Substitutions in a nanobody directed at ribosomal protein uL29

The target was large ribosomal subunit protein uL29 from Ignavibacteria.

Target sequence: MKMKEIKELTTEELKTALVENYEALTNLKFRNALKQEANPASIRNTRKTIARLLTVQKEREIKTQNN

Starting nanobody, numbered sequentially and not by an antibody scheme: DVQLQESGGGLVQAGGSLRLSCAASGSLSDFIAVGWWRQAPGKEREFVARIFRSGKTFLADSVKGRFTISIDSAENTLALQMNRLKPEDTAVYYCFASDDDEYWGQGTQVTVSS

Structure prediction before any mutation:
Amino acid sequence: MKMKEIKELTTEELKTALVENYEALTNLKFRNALKQEANPASIRNTRKTIARLLTVQKEREIKTQNN
Amino acid sequence: DVQLQESGGGLVQAGGSLRLSCAASGSLSDFIAVGWWRQAPGKEREFVARIFRSGKTFLADSVKGRFTISIDSAENTLALQMNRLKPEDTAVYYCFASDDDEYWGQGTQVTVSS
Repeated sequence: MKMKEIKELTTEELKTALVENYEALTNLKFRNALKQEANPASIRNTRKTIARLLTVQKEREIKTQNN
Repeated sequence: DVQLQESGGGLVQAGGSLRLSCAASGSLSDFIAVGWWRQAPGKEREFVARIFRSGKTFLADSVKGRFTISIDSAENTLALQMNRLKPEDTAVYYCFASDDDEYWGQGTQVTVSS
């Protein structure tokens, strides 16, 4: 998922997308360890997606704590 | 390379129904999320509906209660059931799929006449 799509997610969708991407990453790592044709680029890109999701989640948490 | 192909668009009277379908060259279950966006003339693309691999669905407020998103695993197709259509639903509807990248169909025209 790219940053443009992530920024348009609701907070509930963001939480769901995080869970789904963590599960995908775990499955990719497991398949890679078993040499079942997991693409190392897919692992890296899934980690990037998780990082983007966490960034947007943190930005929203900061805004909800208004000074 | 993932290819997405929409079908089922057309002209319908207000209050009517249409069902859009999206066929994918790969298994839809391999994506994190699949869904629909639309673009009316002179406007930016807007989100319509998304379904995650877990089966959780999300719809835009403007279509809640009228549209339903689903996956037919046996036919490997994504569907959008559109009921109680309004003229403001007139747009090109795009199928999308997302994993570590994003994939878009070419779009299908939906026109709702009053």

All structures and outcomes here were computed, not measured, and are plausible but untested predictions.

1. The first mutant carried p.Asp99Glu in the binder's CDR3, where Asp99 made a backbone-to-backbone hydrogen bond with target Met1. Predicted binding was improved, and the mutant became the incumbent, the best design so far and the basis for further substitutions. Glu99 kept that bond, while neighboring binder Asp100 traded a hydrogen bond to target Asn45 for a salt bridge with target Arg52. The benefit may therefore have been indirect, through a small shift of the loop.

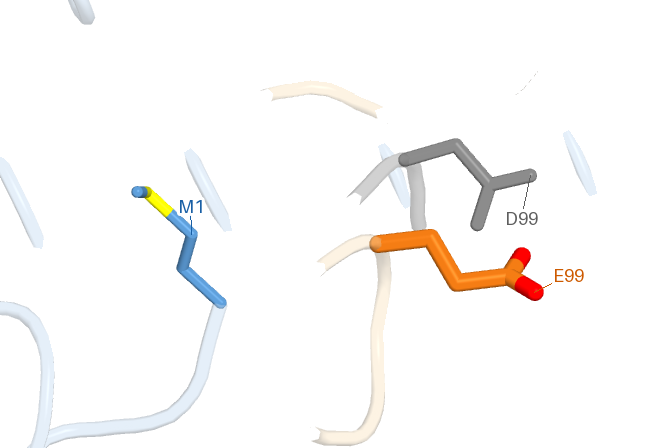
Close-up of p.Asp99Glu near target Met1, with the old side chain in gray, the new one in orange and target residues in blue. Here and below, any dashes link polar atoms that lie close in one sampled model; the text follows the consensus of the predictions, so the two can differ.

2. In CDR2, p.Phe58Met replaced a ring that lay against target Glu12, Glu13 and Thr16. The result was a large predicted loss, and the incumbent stayed. The mutant could not be placed reliably on the target. Methionine is hydrophobic but flexible, so this stretch of helix may need a broad, rigid face as well as a nonpolar one.

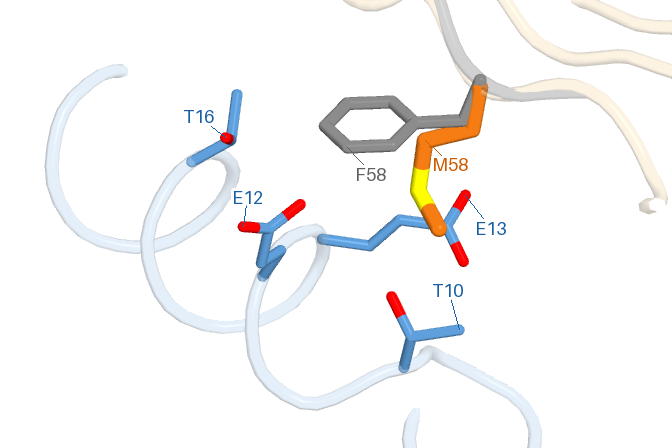
The p.Phe58Met mutant laid onto the incumbent's pose, with target Thr10, Glu12, Glu13 and Thr16.

3. Binder Arg50, also in CDR2, touched target Leu9 and formed a salt bridge with target Glu13. Its substitution, p.Arg50Leu, was predicted to destabilize the complex severely and was discarded. No dependable binding geometry emerged. Leucine is shorter and uncharged, and it probably left the carboxylate of Glu13 without a partner.

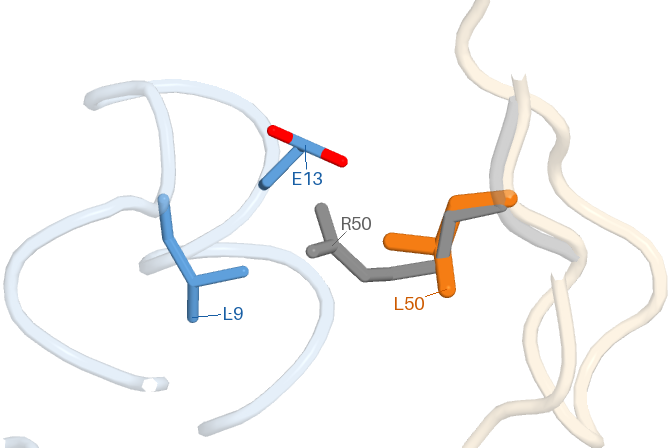
Target Leu9 and Glu13 beside p.Arg50Leu, superimposed on the incumbent's pose.

4. With p.Phe58Gln, a polar amide took the place of the binder ring that covered target Glu12, Glu13 and Thr16. This was expected to reduce affinity greatly, so Phe58 remained. The mutant's position on the target was uncertain. Glutamine can donate hydrogen bonds to acids, but that apparently could not replace the aromatic surface.

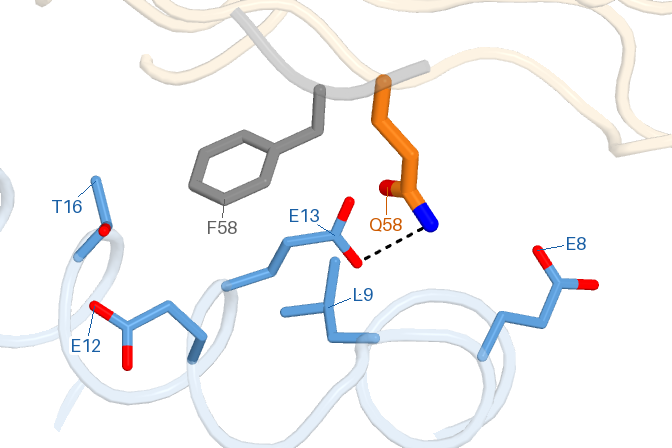
Close-up of p.Phe58Gln with target Glu8, Leu9, Glu12, Glu13 and Thr16.

5. The substitution p.Ser54Asn altered a CDR2 residue that sat against target Glu20 and hydrogen-bonded to it through both backbone and side chain. Predicted binding was sharply reduced, and the incumbent was retained. The model gave no trustworthy arrangement of the two chains. Asparagine is also a donor, but its larger side chain probably did not fit the close geometry that let serine hold one carboxylate twice.

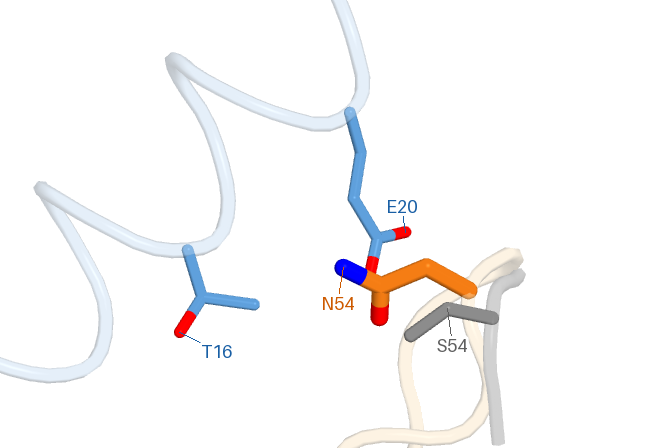
The p.Ser54Asn mutant overlaid on the incumbent's pose, near target Thr16 and Glu20.

6. Next, p.Arg50Met put a long, neutral side chain where the binder's arginine met target Leu9 and paired with target Glu13. A large predicted loss followed, with no convincing placement, and Arg50 stayed. Methionine mimics much of arginine's nonpolar stem. Taken with the leucine mutant, this suggested that the charged tip was the part that mattered.

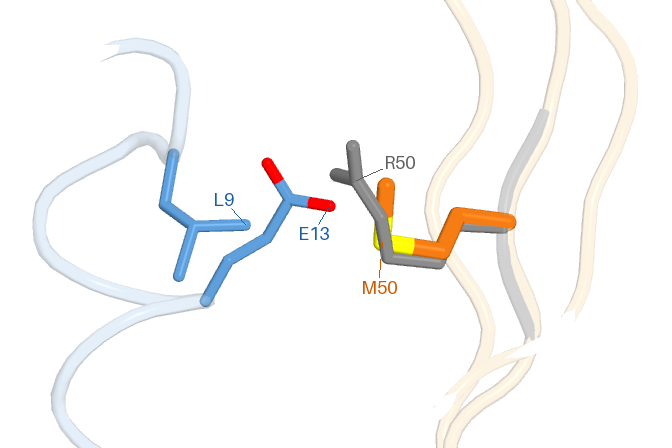
Target Leu9 and Glu13 with p.Arg50Met, shown in the incumbent's pose.

7. In CDR1, p.Ile32Ser changed a binder residue that rested on target Met1. The substitution was predicted to destabilize the complex strongly and was not kept. How the mutant would sit on the target was left unresolved. Small, polar serine likely took away a nonpolar surface for the methionine, one of the few hydrophobic groups at this acidic site.

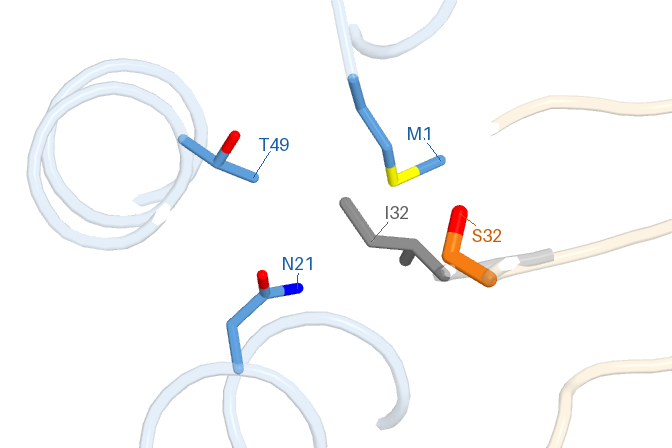
Close-up of p.Ile32Ser with target Met1, Asn21 and Thr49.

8. Binder Ser98 in CDR3 hydrogen-bonded to target Glu5, and p.Ser98Gln lengthened this side chain while keeping it polar. Affinity was expected to fall steeply, leaving the incumbent in place. No reliable complex was obtained. The extra length may have crowded the interface or carried the donor group past the carboxylate.

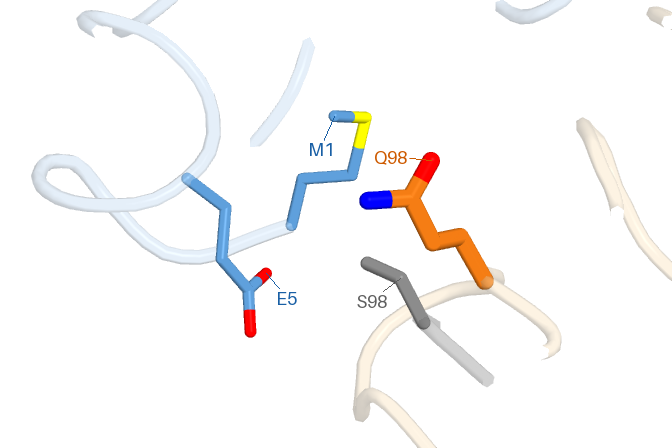
The p.Ser98Gln substitution beside target Met1 and Glu5.

9. The CDR2 substitution p.Phe52Leu exchanged a ring that spanned target Glu13, Thr16, Ala17 and Glu20. Predicted binding was greatly reduced, and the mutant was set aside. It had no well-defined position on the target. Leucine preserves hydrophobicity, but it was probably too small to cover a patch extending over two turns of helix.

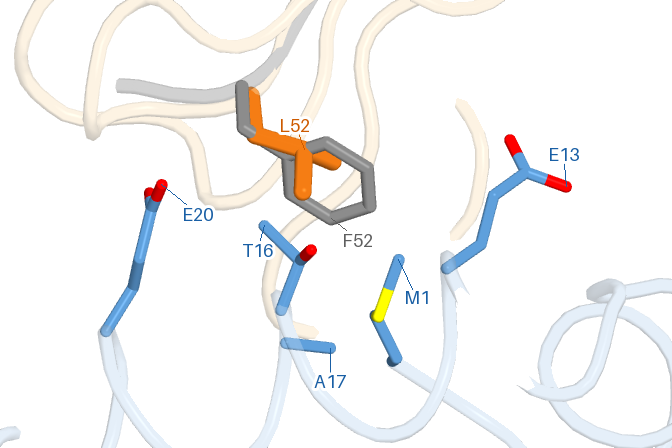
The p.Phe52Leu mutant laid onto the incumbent's pose, with target Met1, Glu13, Thr16, Ala17 and Glu20.

10. In p.Phe58Asn, a short amide replaced the binder ring lying over target Glu12, Glu13 and Thr16. This was a large predicted loss, so the incumbent stood. The binding geometry was again uncertain. Like methionine and glutamine, asparagine offered neither a broad ring nor a charge complementary to the glutamates, which may explain why all three fared alike.

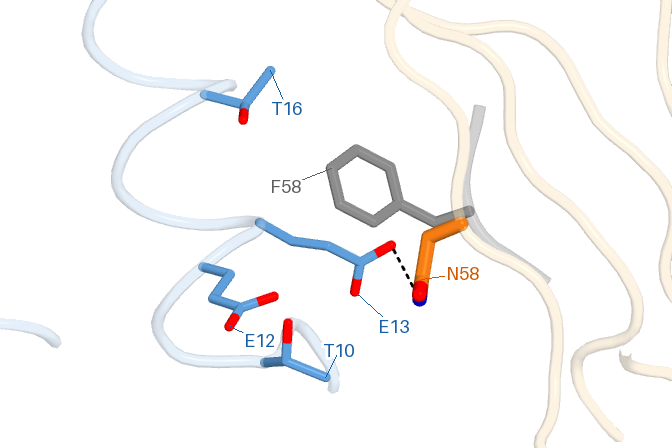
Close-up of p.Phe58Asn with target Thr10, Glu12, Glu13 and Thr16.

11. Binder Arg53 in CDR2 hydrogen-bonded to target Glu20 through its backbone, and p.Arg53Glu reversed its charge. The change was expected to reduce affinity drastically and was dropped. The mutant could not be positioned with confidence. Glutamate has the same backbone donor, so the likelier cause was repulsion from Glu20, beside the bonds that anchored this loop.

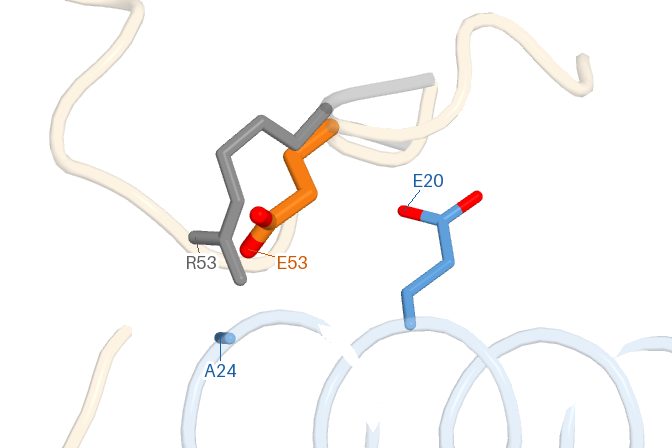
Target Glu20 and Ala24 near p.Arg53Glu, superimposed on the incumbent's pose.

12. The substitution p.Val34Ala trimmed a CDR1 residue that had no consistent contact with the target. It was predicted to stabilize the complex, and this mutant became the incumbent. Ala34 made no consistent contact either, so the contacts did not explain the result. A smaller side chain may have let nearby binder residues settle differently, but that is conjecture.

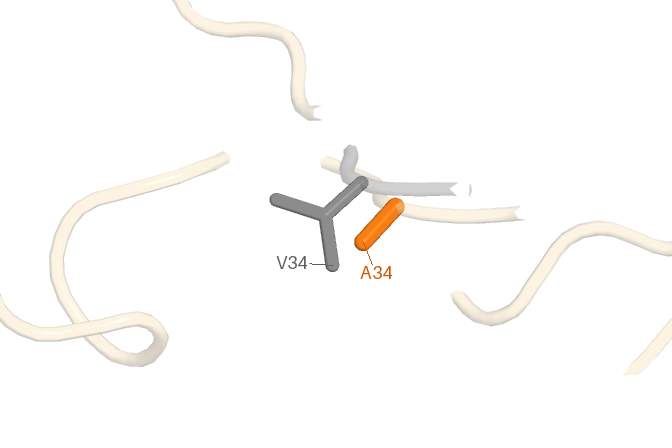
Close-up of p.Val34Ala, with no target residue near enough to be drawn.

13. In CDR3, p.Asp101Tyr replaced an aspartate that formed a salt bridge with target Lys2. Predicted binding was reduced, and Asp101 was retained. Tyr101 found no lasting partner, and target Met1 lost both its contact with binder Ile32 and its backbone bond with binder Asp100. The salt bridge had probably helped hold the target's N-terminus against the nanobody.

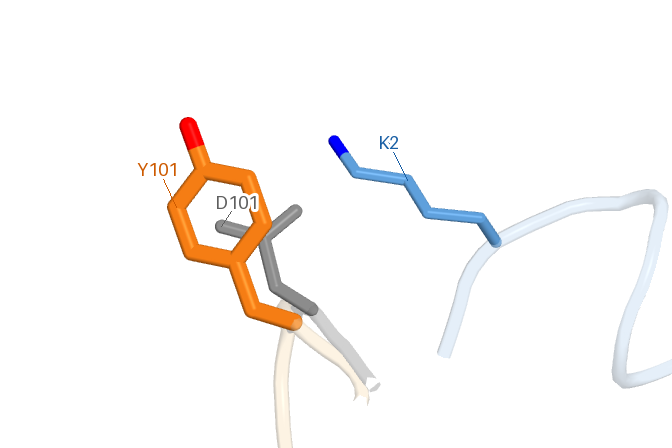
The p.Asp101Tyr substitution beside target Lys2.

14. With p.Phe58Arg, a positive side chain replaced the binder ring next to target Glu12, Glu13 and Thr16. The outcome was a predicted loss, and the incumbent stayed. Arg58 formed salt bridges with target Glu8 and Glu13, hydrogen-bonded to the Glu8 backbone and touched target Thr10. Binder Arg50 and Arg53 also gained salt bridges, to target Glu5 and Glu20 respectively. However, binder Ser54 lost its side-chain bond to Glu20, and binder Ile32 and Glu99 lost their hold on target Met1. Charge seemed to compensate partly for the missing ring, but at the cost of contacts elsewhere.

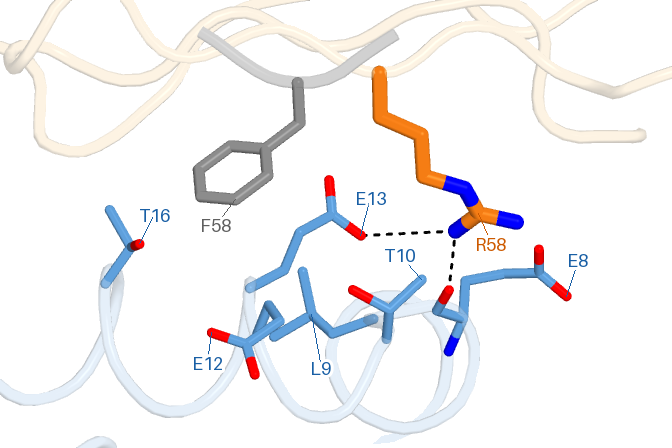
Close-up of p.Phe58Arg with target Glu8, Leu9, Thr10, Glu12, Glu13 and Thr16.

15. Binder Glu102 in CDR3 lay against target Glu5, bringing two negative charges together. The reversal p.Glu102Arg was expected to enhance affinity and was carried forward in the new incumbent. Arg102 still touched Glu5 and added a salt bridge with target Glu8. One substitution thus appeared both to remove a repulsion and to supply an attraction.

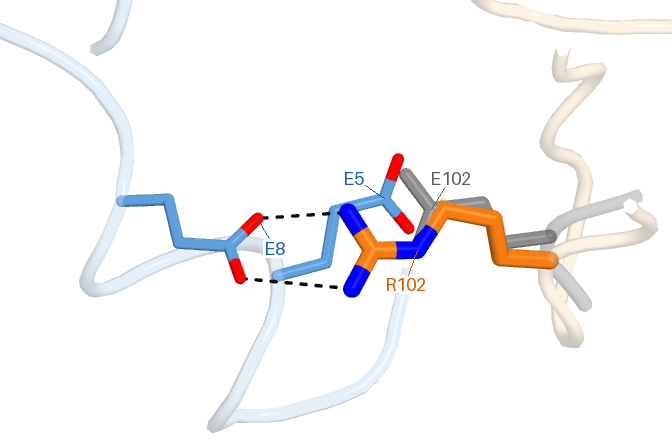
The p.Glu102Arg substitution with target Glu5 and Glu8.

16. The substitution p.Phe52Trp enlarged the CDR2 ring that covered target Glu13, Thr16, Ala17 and Glu20. A predicted gain made this mutant the incumbent. Trp52 kept those contacts, reached target Met1 and Leu9, and hydrogen-bonded to Glu13. Binder Arg50 also settled against Glu13, while binder Phe58 lost touch with target Glu12. The order of tryptophan, then phenylalanine, then leucine suggested that this site rewarded aromatic area, with the indole NH as an added donor.

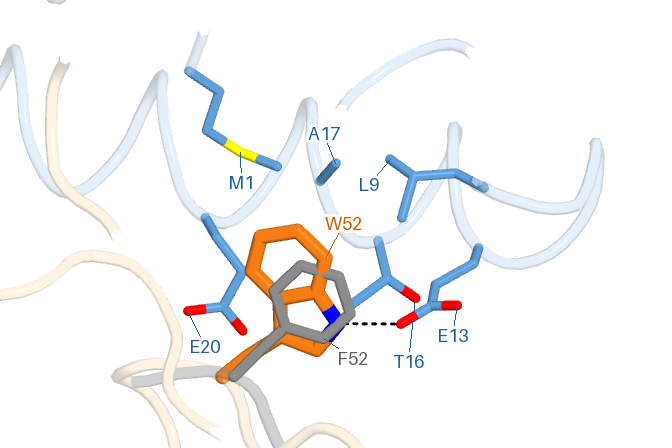
Close-up of p.Phe52Trp with target Met1, Leu9, Glu13, Thr16, Ala17 and Glu20.

17. In p.Arg102Tyr, a neutral ring replaced the binder arginine that touched target Glu5 and paired with target Glu8. This was predicted to destabilize the complex greatly, and Arg102 was kept. Tyr102 contacted Glu5 but made no salt bridge. Although binder Phe58 regained target Glu12, binder Asp100 lost its backbone bond with target Met1 and its salt bridge with target Arg52. Position 102 therefore seemed to need a positive charge, which may also have steadied the rest of CDR3.

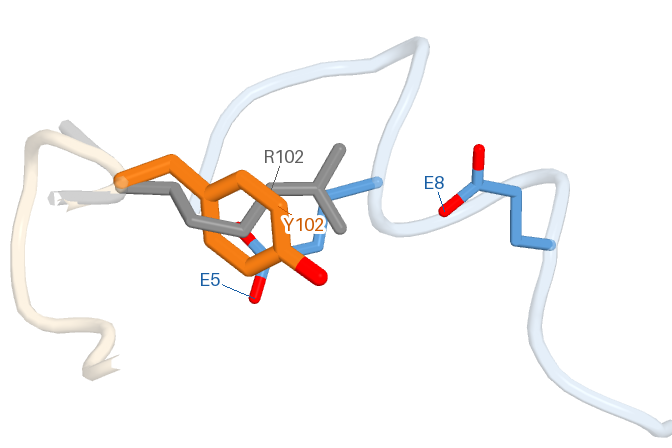
The p.Arg102Tyr substitution beside target Glu5 and Glu8.

18. The substitution p.Asp100Tyr changed a CDR3 residue that formed salt bridges with target Lys2 and Arg52, touched target Asn45 and shared a backbone bond with target Met1. Predicted binding was essentially unchanged, so the incumbent remained. Tyr100 kept the backbone bond, lay against target Lys2, Asn45, Lys48 and Arg52, and hydrogen-bonded to Arg52. Packing along these long side chains apparently offset the lost charge pairs.

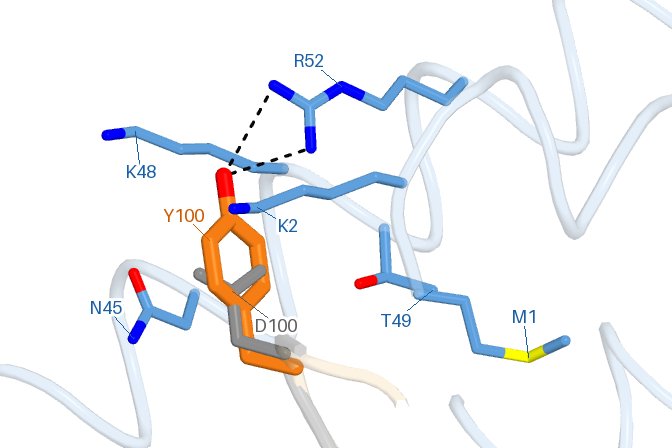
Close-up of p.Asp100Tyr with target Met1, Lys2, Asn45, Lys48, Thr49 and Arg52.

19. With p.Ser98Lys, a long, positive side chain replaced the binder serine that hydrogen-bonded to target Glu5. Affinity was expected to decrease, and Ser98 stayed. Lys98 touched target Met1 and formed a salt bridge with Glu5, which also gained one with binder Arg102. Meanwhile, binder Ile32 and Trp52 lost contact with Met1, and Trp52 with target Leu9 as well. As with glutamine, length was the likely problem, though here the charge may have softened the penalty.

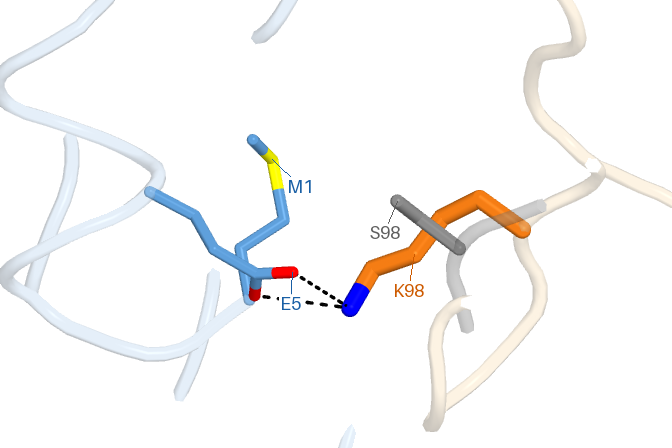
The p.Ser98Lys substitution with target Met1 and Glu5.

The best design overall was mutant 16, which combined p.Val34Ala, p.Phe52Trp, p.Asp99Glu and p.Glu102Arg. Its predicted binding was greatly improved over the starting nanobody, and its interface was modelled with confidence.

Final sequence: DVQLQESGGGLVQAGGSLRLSCAASGSLSDFIAAGWWRQAPGKEREFVARIWRSGKTFLADSVKGRFTISIDSAENTLALQMNRLKPEDTAVYYCFASEDDRYWGQGTQVTVSS

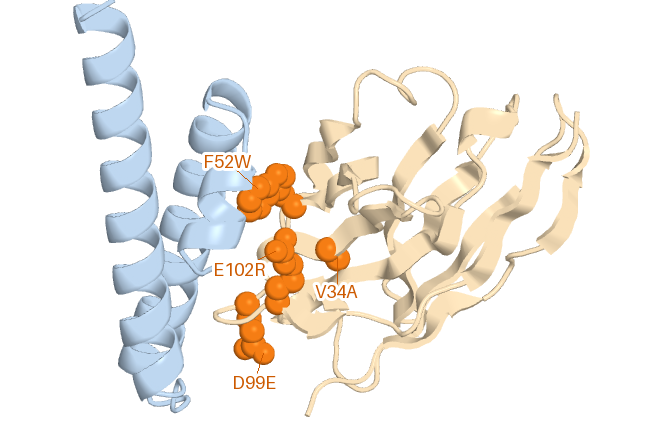
The whole final complex, with the target in pale blue, the binder in pale orange and side chains that differ from the start as orange spheres.

Against the target's acidic helical surface, the predictions favored aromatic cover and well-placed positive charge. Binder position 52 did best with tryptophan, reaching from target Met1 and Leu9 to Glu20, and position 58 with phenylalanine over target Glu13 and Thr16. Arginine was preferred at binder position 50 for target Glu13, at 102 for target Glu8, and at 53 beside target Glu20. Small serines suited binder positions 54 and 98, bonding to target Glu20 and Glu5. Binder Trp37 and Lys56 also touched the target but were never varied.

At the target's N-terminus, the predictions favored hydrophobic Ile32 against target Met1, backbone bonds to it from binder Glu99 and Asp100, and acidic Asp101 opposite target Lys2. Binder position 100 accepted either aspartate or tyrosine, and alanine was preferred at 34 for reasons that remained unclear. The predictions disfavored replacing the rings at 52 and 58 with nonaromatic side chains, enlarging the serines, removing the charges at 50, 101 and 102, and placing acids beside the target's glutamates. New salt bridges brought no predicted gain when they came at the expense of the contacts around target Met1.